# An Antibody Fv on the Helical Face of a Response Regulator

The surface covered by this antibody Fv was a patch of helices and adjoining loops on a response regulator, where acidic, basic and nonpolar side chains lay close together.

Target sequence: MKETEKVLKKKLLIVEDNQDSRELVIKVLSNRDYQLIEAVDGEDGQEKAIAEQPDIILLDISLPKMGGYEVAENLRLREEFKHTPIIALTAHAMKGDEEKALHGGFSGYISKPINVRELPKQIESYVKKIK

Starting Fv: VH: EVQLQESGPSLVKPSQTLSLTCSVTGDSVTSGFWSWIRKFPGNKLEYMGYINFEGFTNYHPSLKSRISITRDTSKNQYYLQLNSVTTEDTATYYCARARGDYWGQGTSVTVSS VL: DIVLTQSPATLSVTPGDSVSLSCRASQSVIDFLHWYQQKSHESPRLLIKYATTLESGIPSRFSGSGSGTDFTLSINSVETEDFGMYFCQQLFVRSSTFGGGTKLEIK

Folding the sequences together gives this model.
């Protein structure tokens, strides 16, 4: 019966071309209440965002070919993603990049290397803002 | 109801600057993406560029040295400036919401000496 | 730049015919493709957004299909008001581009 089915977890999409970075995010979040979806580049990330309709997106700014700023802009043009948290992952010096991330359709940013103890809290704060 | 209306000169001399205004009602120029498109004689459309909801711009590569798109949020207007025009810039110019759902009526601009 | 190639360049039909217009992209644009109609002395009118979604207020005889690189606009039973130019536009990259257009004209 539907009432006895487990409530589906929030969907989180991670878009990151570096396998080690992507696996780190997954390991840190694997024992939390998320359905984790992986993408390896900007096109893959957009296809999966459209197909899976994630509740939150972690998006590397420095993706090959199509960078994270352009991916975020493309998603923001779509009404279904107008309010979806899109969080930039960046290894760059943050002063200029931080301001540009906020202006590129991103809801916020997370510096790389990922702080394994802070990442769950950072994600939780954005998920709470979905309402 | 979103409405866009272009205004500006219909005749510009070569080497001068073409300046057009798009007046927007029913939506804010700080919401979404706002573009300029032109249609050449012969029905060829060229996407000139846009200004996004935060004021950042992107331009067609062939125009990048000559084009500027700006806005005035207090007037709810955005602008096209195209420097050093030639007869090849003769076209109908449209402002549009970048989603493609609302277009101005278009303004015919002739570049001629 | 992503090049959009529309074919045929001109399509001559009789009202009541059903037609398909092609737009082919030089690389994948996923579903970031819009279709427009433009009649003489009018602004472009959005028909189909994101490859397949019919814009509000557009007659249901218009439909869009395809994804990636190959896209089709279909008009079921062409009416006299449908004659004019049809353009595709990709919004996948910041340097958006339009196809060269297909002229739909009366036979």
């Amino acid at each position: 019966m539907k009432e006895t089915e487990k409530v589906l977890k929030k969907k989180l999409l991670i878009v990151e071309d570096n396998q080690d970075s992507r696996e780190l995010v997954i390991k840190v979040l694997s024992n939390r209440d998320y359905q984790l979806i992986e993408a390896v580049d900007g096109e893959d990330g957009q296809e999966k965002a459209i197909a899976e309709q994630p509740d939150i997106i972690l998006l590397d700014i420095s993706l090959p070919k199509m960078g994270g700023y352009e991916v975020a802009e493309n998603l923001r043009l779509r009404e279904e993603f107008k309010h979806t948290p899109i969080i930039a992952l960046t290894a760059h010096a943050m002063k200029g990049d931080e301001e540009k991330a906020l202006h590129g359709g991103f809801s916020g940013y997370i510096s790389k290397p990922i702080n394994v103890r802070e990442l769950p809290k950072q994600i939780e704060s954005y998920v709470k803002k979905i309402k | 109801e979103v409405q866009l209306q272009e205004s500006g000169p219909s005749l510009v001399k070569p080497s001068q600057t073409l300046s057009l205004t798009c007046s927007v009602t029913g939506d804010s120029v700080t919401s979404g993406f706002w573009s300029w498109i032109r249609k050449f004689p012969g029905n060829k459309l060229e996407y000139m560029g846009y200004i996004n909801f935060e004021g950042f711009t992107n331009y067609h590569p062939s125009l990048k040295s000559r084009i500027s798109i700006t806005r005035d949020t207090s007037k709810n207007q955005y602008y096209l400036q195209l420097n050093s025009v030639t007869t090849e810039d003769t076209a109908t110019y449209y402002c549009a919401r970048a989603r493609g759902d609302y277009w101005g009526q278009g303004t015919s601009v002739t570049v001629s000496s | 730049d992503i090049v959009l190639t529309q074919s045929p360049a001109t399509l001559s039909v009789t009202p009541g015919d059903s037609v398909s217009l092609s737009c082919r992209a030089s690389q994948s644009v996923i579903d970031f493709l819009h279709w427009y109609q433009q009649k003489s002395h009018e602004s472009p009118r959005l028909l189909i957004k994101y490859a397949t979604t019919l814009e509000s207020g557009i007659p249901s005889r218009f439909s869009g299909s395809g994804s990636g690189t190959d896209f089709t606009l279909s008009i079921n039973s062409v009416e006299t008001e449908d004659f004019g130019m049809y353009f595709c536009q990709q919004l996948f990259v910041r340097s958006s581009t339009f196809g060269g257009g297909t002229k739909l004209e009366i036979k």

All complexes were modelled, and all binding outcomes were predicted from them rather than measured. Binder residues carry the prefix HC (heavy chain) or LC (light chain), and unprefixed residues belong to the target. Numbering is sequential along each chain. Each mutant was made from the best design so far, called the baseline.

## Aromatic side chains across the site

In terms of binding the target, HC Phe33→Trp + LC Leu91→Phe was predicted to make the Fv far inferior to the baseline. HC Phe33, in CDR-H1, had rested against Glu73 and Leu77, while LC Leu91, in CDR-L3, had grazed Asn74. The mutant could not be placed reliably on the target. Crowding by the larger side chains was a possible cause.

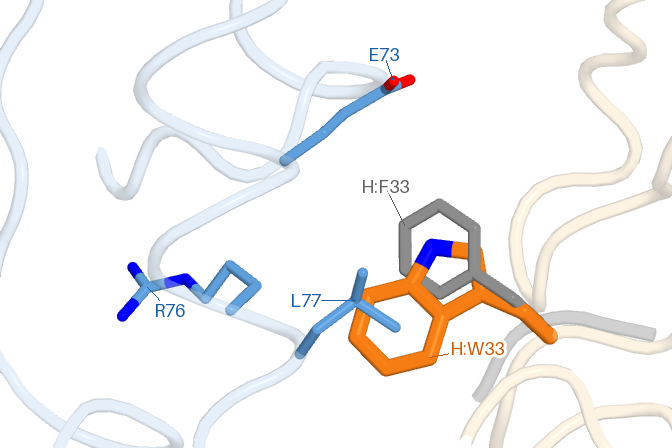
HC Phe33→Trp, laid onto the baseline pose, with the old side chain in gray, the new one in orange, and target Glu73, Arg76 and Leu77 in blue. Each close-up shows one of several predicted models, with close polar atoms joined by dashes; the text counts only contacts that most of the models share.

The Fv with LC Ser28→Ala + LC Phe32→Leu was expected to bind far less avidly than the baseline. In CDR-L1, LC Ser28 had only brushed Glu43, but LC Phe32 had lain across Gln46, Ile50, Asn74 and Arg78. No dependable pose emerged. Losing the flat ring seemed the likelier culprit, although neither swap was tested alone.

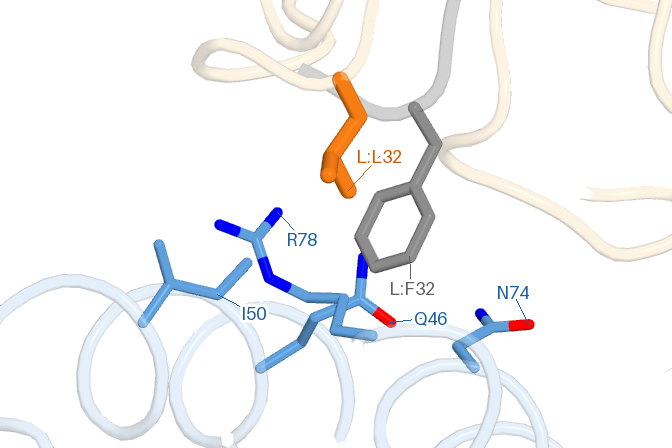
LC Phe32→Leu beside target Gln46, Ile50, Asn74 and Arg78.

Introduced into the baseline, HC Phe56→Leu + LC Val93→Ala was a large setback for predicted binding. HC Phe56, in CDR-H2, had leaned on His103, and LC Val93 had made slight contact with Met66 and Glu70. Both swaps trimmed nonpolar surface, but the mutant's placement was too uncertain to reveal why it fared so poorly.

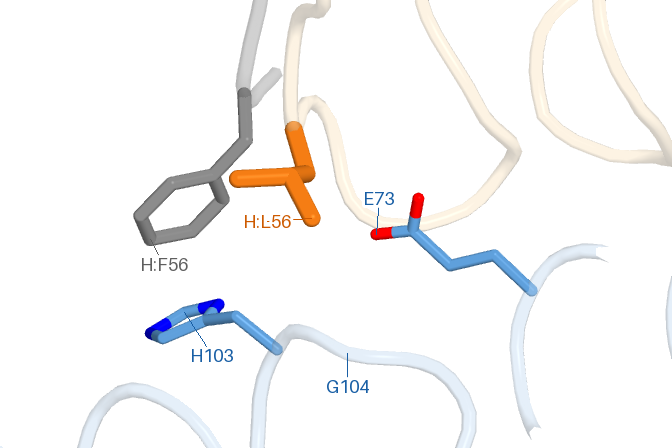
HC Phe56→Leu with target Glu73, His103 and Gly104.

HC Glu54→Gly + LC Phe32→His was predicted to enhance affinity, and this mutant became the baseline. HC Glu54 had packed against His103 and hydrogen-bonded to it and to the backbone of His103 and Gly104, whereas glycine scarcely reached His103. LC His32 kept only light contact with Gln46, Ile50, Asn74 and Arg78. Elsewhere, HC Phe53 gained packing against Arg76.

The thinner contacts at the swapped positions did not explain the gain. Glycine may have let CDR-H2 settle differently, and histidine may have offered a more polar flat ring to largely polar neighbours.

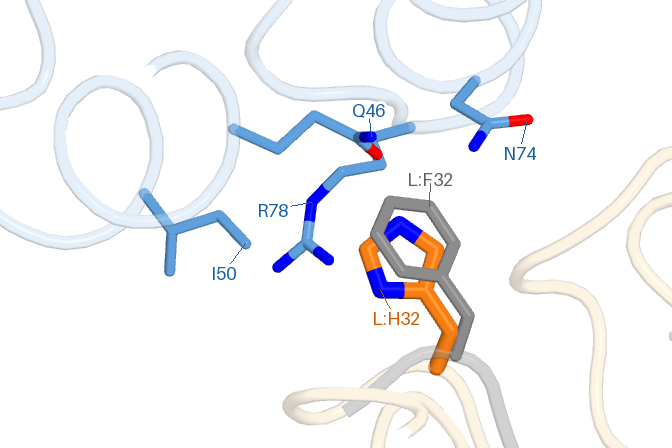
LC Phe32→His among target Gln46, Ile50, Asn74 and Arg78.

## The helix around Glu73 and its flanks

The LC Val93→Thr + LC Arg94→Pro mutant was expected to show weaker binding than the baseline. LC Arg94 had formed a salt bridge with Glu73, along with packing and a backbone hydrogen bond at Glu70. Proline, which has neither a charge nor a backbone NH, kept only the packing. LC Thr93 lost valine's faint contacts with Met66 and Glu70, and HC Phe53 came away from Gly104. The missing salt bridge plausibly contributed.

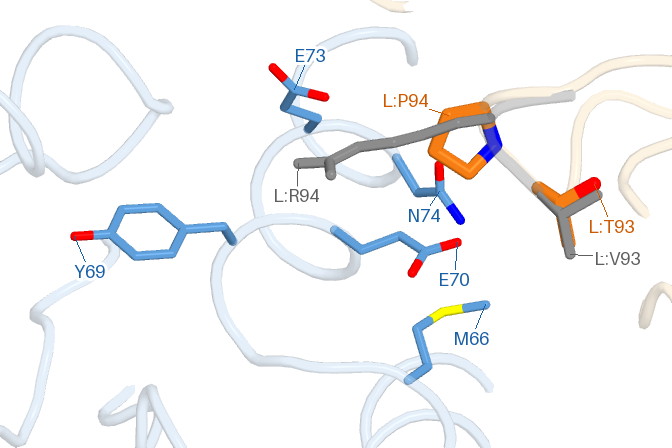
LC Val93→Thr + LC Arg94→Pro near target Met66, Tyr69, Glu70, Glu73 and Asn74.

HC Phe53→Trp + LC Ile30→Ala made the Fv far inferior to the baseline in computed binding. Tryptophan preserved the packing against Arg76, Gly104 and Gly105 and added a hydrogen bond to the His103 backbone, while LC His32 gained packing against Arg78. Alanine, however, lost isoleucine's hold on Gln46 and Glu47. Either that loss outweighed the additions, or the larger ring carried a cost that the contacts did not show.

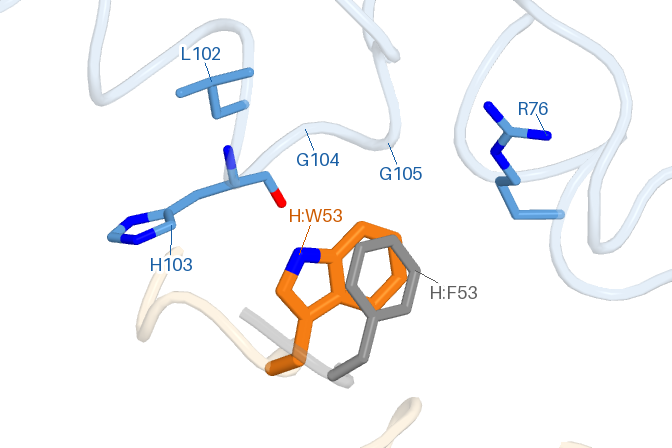
HC Phe53→Trp with target Arg76, Leu102, His103, Gly104 and Gly105.

## Around Leu77 and Arg78

The Fv carrying LC Tyr50→Asp + LC Leu91→Lys was predicted to bind less avidly than the baseline. In CDR-L2, aspartate retained tyrosine's packing against Arg78 and added a salt bridge, but it also approached the like-charged Glu80. LC Leu91, which in this baseline rested on Leu77, gave way to a lysine that merely grazed Asn74, and HC Phe53 lost its packing against Arg76. Repulsion and lost nonpolar contact probably outweighed the new ion pair.

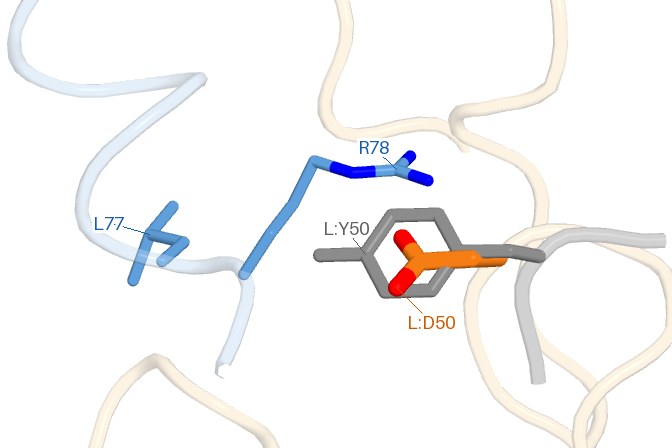
LC Tyr50→Asp beside target Leu77 and Arg78.

Introduced together, HC Ala98→Met + LC Ser95→Pro improved predicted binding, and both swaps were carried forward. In CDR-H3, HC Ala98 had hardly reached Leu77, whereas the longer methionine packed against it, a natural pairing of nonpolar side chains.

Neither LC Ser95 nor LC Pro95 made lasting contact with the target, but the neighbouring contacts shifted. LC Phe92 gained packing against Gln46, and LC Arg94 traded its backbone hydrogen bond with Glu70 for a hydrogen bond to Asn74. Proline may therefore have helped by shaping CDR-L3, and the credit could not be divided.

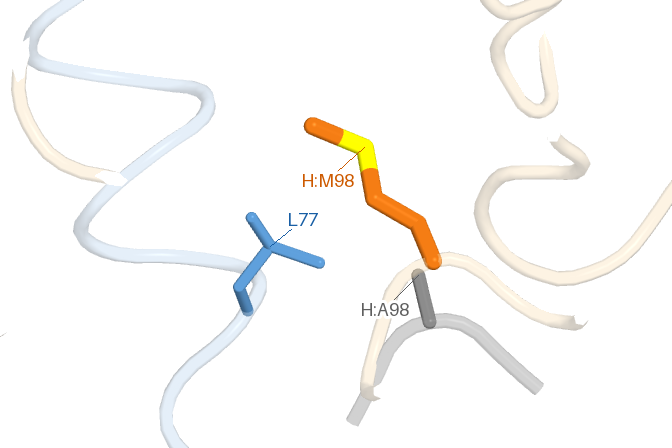
HC Ala98→Met next to target Leu77.

HC Phe33→Ile + HC Phe56→Asn was predicted to roughly preserve affinity, and the baseline stood. Isoleucine kept the ring's contacts with Glu73 and Leu77, though not the one it now made with Arg76. Asparagine gave up packing against Lys100 and His103 and only brushed Ala101. Elsewhere, LC Val93 settled onto Met66, and HC Arg99 lost its salt bridge with Glu79. Neither ring appeared indispensable, although gains and losses may have cancelled.

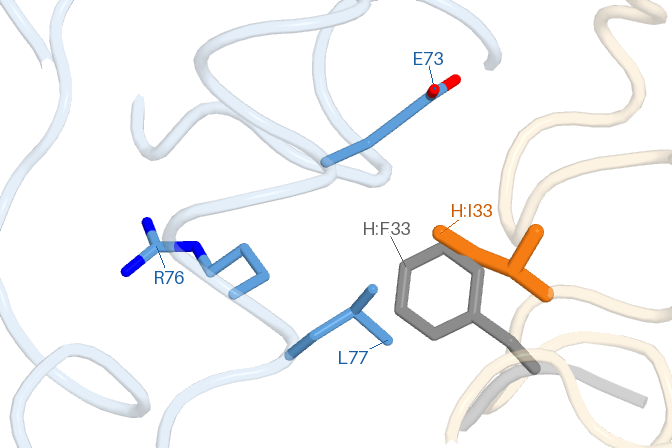
HC Phe33→Ile with target Glu73, Arg76 and Leu77.

## Polar partners of Glu73, Asn74 and Glu79

The HC Tyr50→Leu + LC Phe92→Arg mutant was expected to show much weaker binding than the baseline. HC Tyr50 had lain against Glu73 and hydrogen-bonded to it. LC Phe92 had covered Glu43, Gln46 and Met66, with a backbone hydrogen bond to Asn74. The mutant had no trustworthy pose, possibly because leucine lacked the hydroxyl or because arginine was a poor substitute for a ring beside Met66.

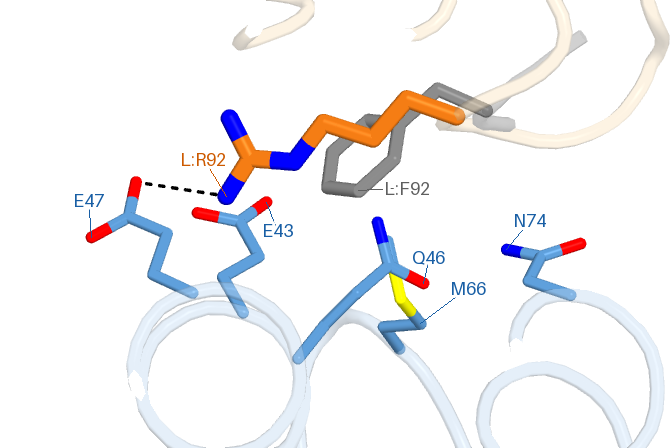
LC Phe92→Arg among target Glu43, Gln46, Glu47, Met66 and Asn74.

In modelled binding, HC Arg99→Leu + LC Arg94→Met left the Fv far inferior to the baseline. HC Arg99 had paired with Glu79, packed against Leu77 and hydrogen-bonded to that residue's backbone, whereas leucine only skimmed Leu77. Methionine lost the bonds from LC Arg94 to Glu73 and Asn74 and scarcely met Glu70. Nonpolar side chains apparently could not replace both arginines on this acidic stretch.

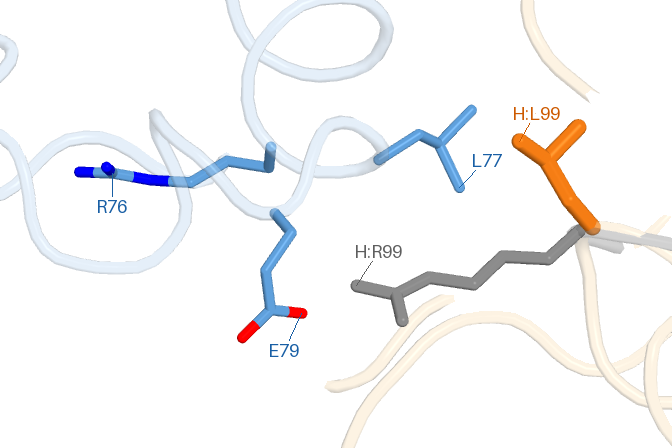
HC Arg99→Leu beside target Arg76, Leu77 and Glu79.

## The edge at His103

With HC Phe56→Gln + LC Ile30→Trp, the Fv was expected to bind less avidly than the baseline. Glutamine still lay against Lys100 and His103 and added a hydrogen bond to the Gly104 backbone. Tryptophan covered Glu43 and Glu47, as isoleucine did in this baseline. These contacts did not account for the decline.

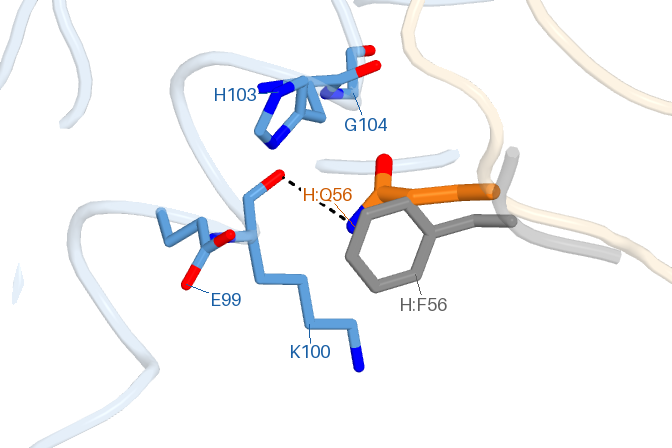
HC Phe56→Gln with target Glu99, Lys100, His103 and Gly104.

Introduced into the baseline, HC Gly54→Tyr + LC Tyr50→Pro was a setback for predicted binding. The new tyrosine packed against His103, which glycine had hardly reached, and LC His32 gained a hydrogen bond to Gln46. Proline, however, kept little of the contact between LC Tyr50 and Arg78. Uncovering Arg78 or restricting either loop's backbone could have been responsible.

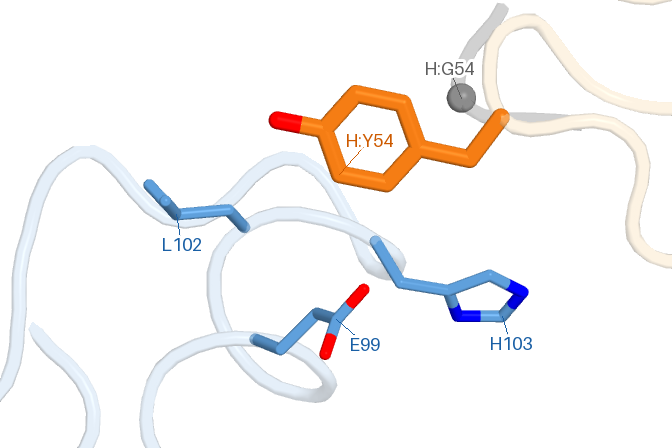
HC Gly54→Tyr near target Glu99, Leu102 and His103.

## The charges of Glu73 and Arg78

HC Phe33→Trp + LC Arg94→Gln was predicted to reduce affinity sharply relative to the baseline. Tryptophan stayed against Arg76 and Leu77 but left Glu73. Glutamine packed against Glu70 and made a backbone hydrogen bond there, but it lost arginine's links to Glu73 and Asn74. Both swaps thus withdrew a partner from Glu73, which may explain the size of the drop.

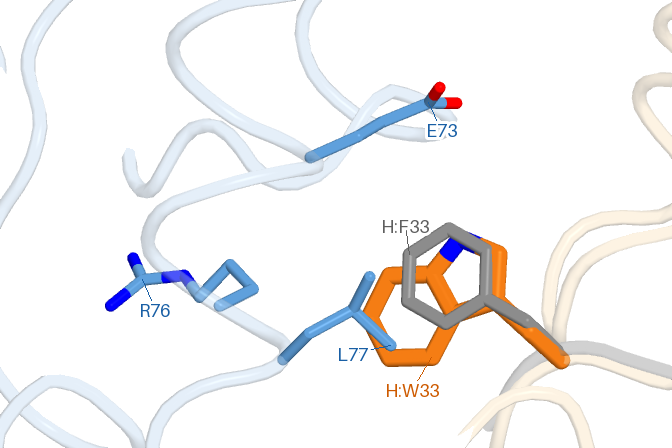
HC Phe33→Trp beside target Glu73, Arg76 and Leu77.

The HC Asn52→Leu + LC Asp31→Tyr mutant was expected to show far weaker binding than the baseline. HC Asn52 had hydrogen-bonded to Glu73, and LC Asp31 had formed a salt bridge with Arg78. No reliable placement was found, plausibly because leucine's side chain could not donate a hydrogen bond and tyrosine lacked the negative charge.

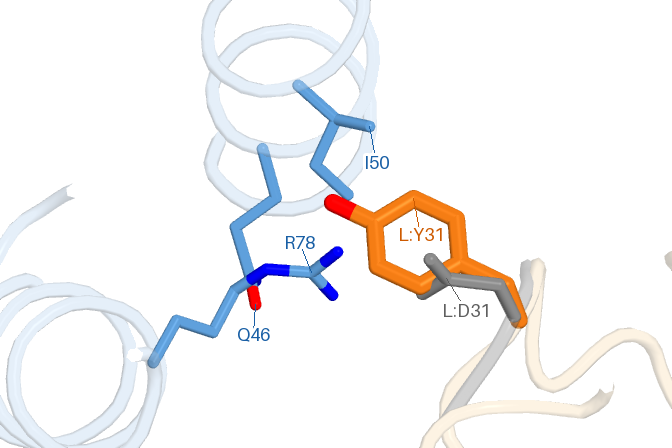
LC Asp31→Tyr, laid onto the baseline pose, with target Gln46, Ile50 and Arg78.

## The whole interface

The best design carried HC Glu54→Gly + HC Ala98→Met + LC Phe32→His + LC Ser95→Pro. It was predicted to bind far better than the starting Fv, and its interface was modelled with confidence.

Final Fv: VH: EVQLQESGPSLVKPSQTLSLTCSVTGDSVTSGFWSWIRKFPGNKLEYMGYINFGGFTNYHPSLKSRISITRDTSKNQYYLQLNSVTTEDTATYYCARMRGDYWGQGTSVTVSS VL: DIVLTQSPATLSVTPGDSVSLSCRASQSVIDHLHWYQQKSHESPRLLIKYATTLESGIPSRFSGSGSGTDFTLSINSVETEDFGMYFCQQLFVRPSTFGGGTKLEIK

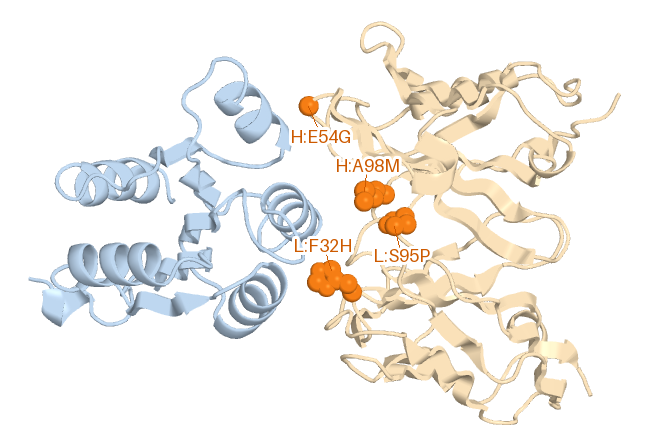
The final complex, with the target in pale blue, the binder in pale orange, and side chains that differ from the start as orange spheres.

Because swaps always came in pairs, preferences at single positions remained inferences. The predictions favored surrounding Glu73 with hydrogen-bond donors, HC Tyr50 and HC Asn52, and a positive charge, LC Arg94. They favored nonpolar cover for Leu77 from HC Phe33, HC Met98 and LC Leu91, with HC Arg99 alongside, although its bridge to Glu79 was once lost without net cost. Arg78 was best met by acidic LC Asp31 and aromatic LC Tyr50, and the patch around Glu43, Glu47 and Met66 by nonpolar LC Ile30 and LC Phe92. HC Gly54, LC His32 and LC Pro95 accompanied gains despite little or no direct contact.

The predictions disfavored mutants that stripped Glu73 of polar partners, enlarged HC Phe33 to tryptophan, replaced LC Phe32 with leucine, resized LC Ile30, or put a charge in place of LC Leu91 or LC Phe92. An added hydrogen bond or salt bridge was no assurance of better predicted binding.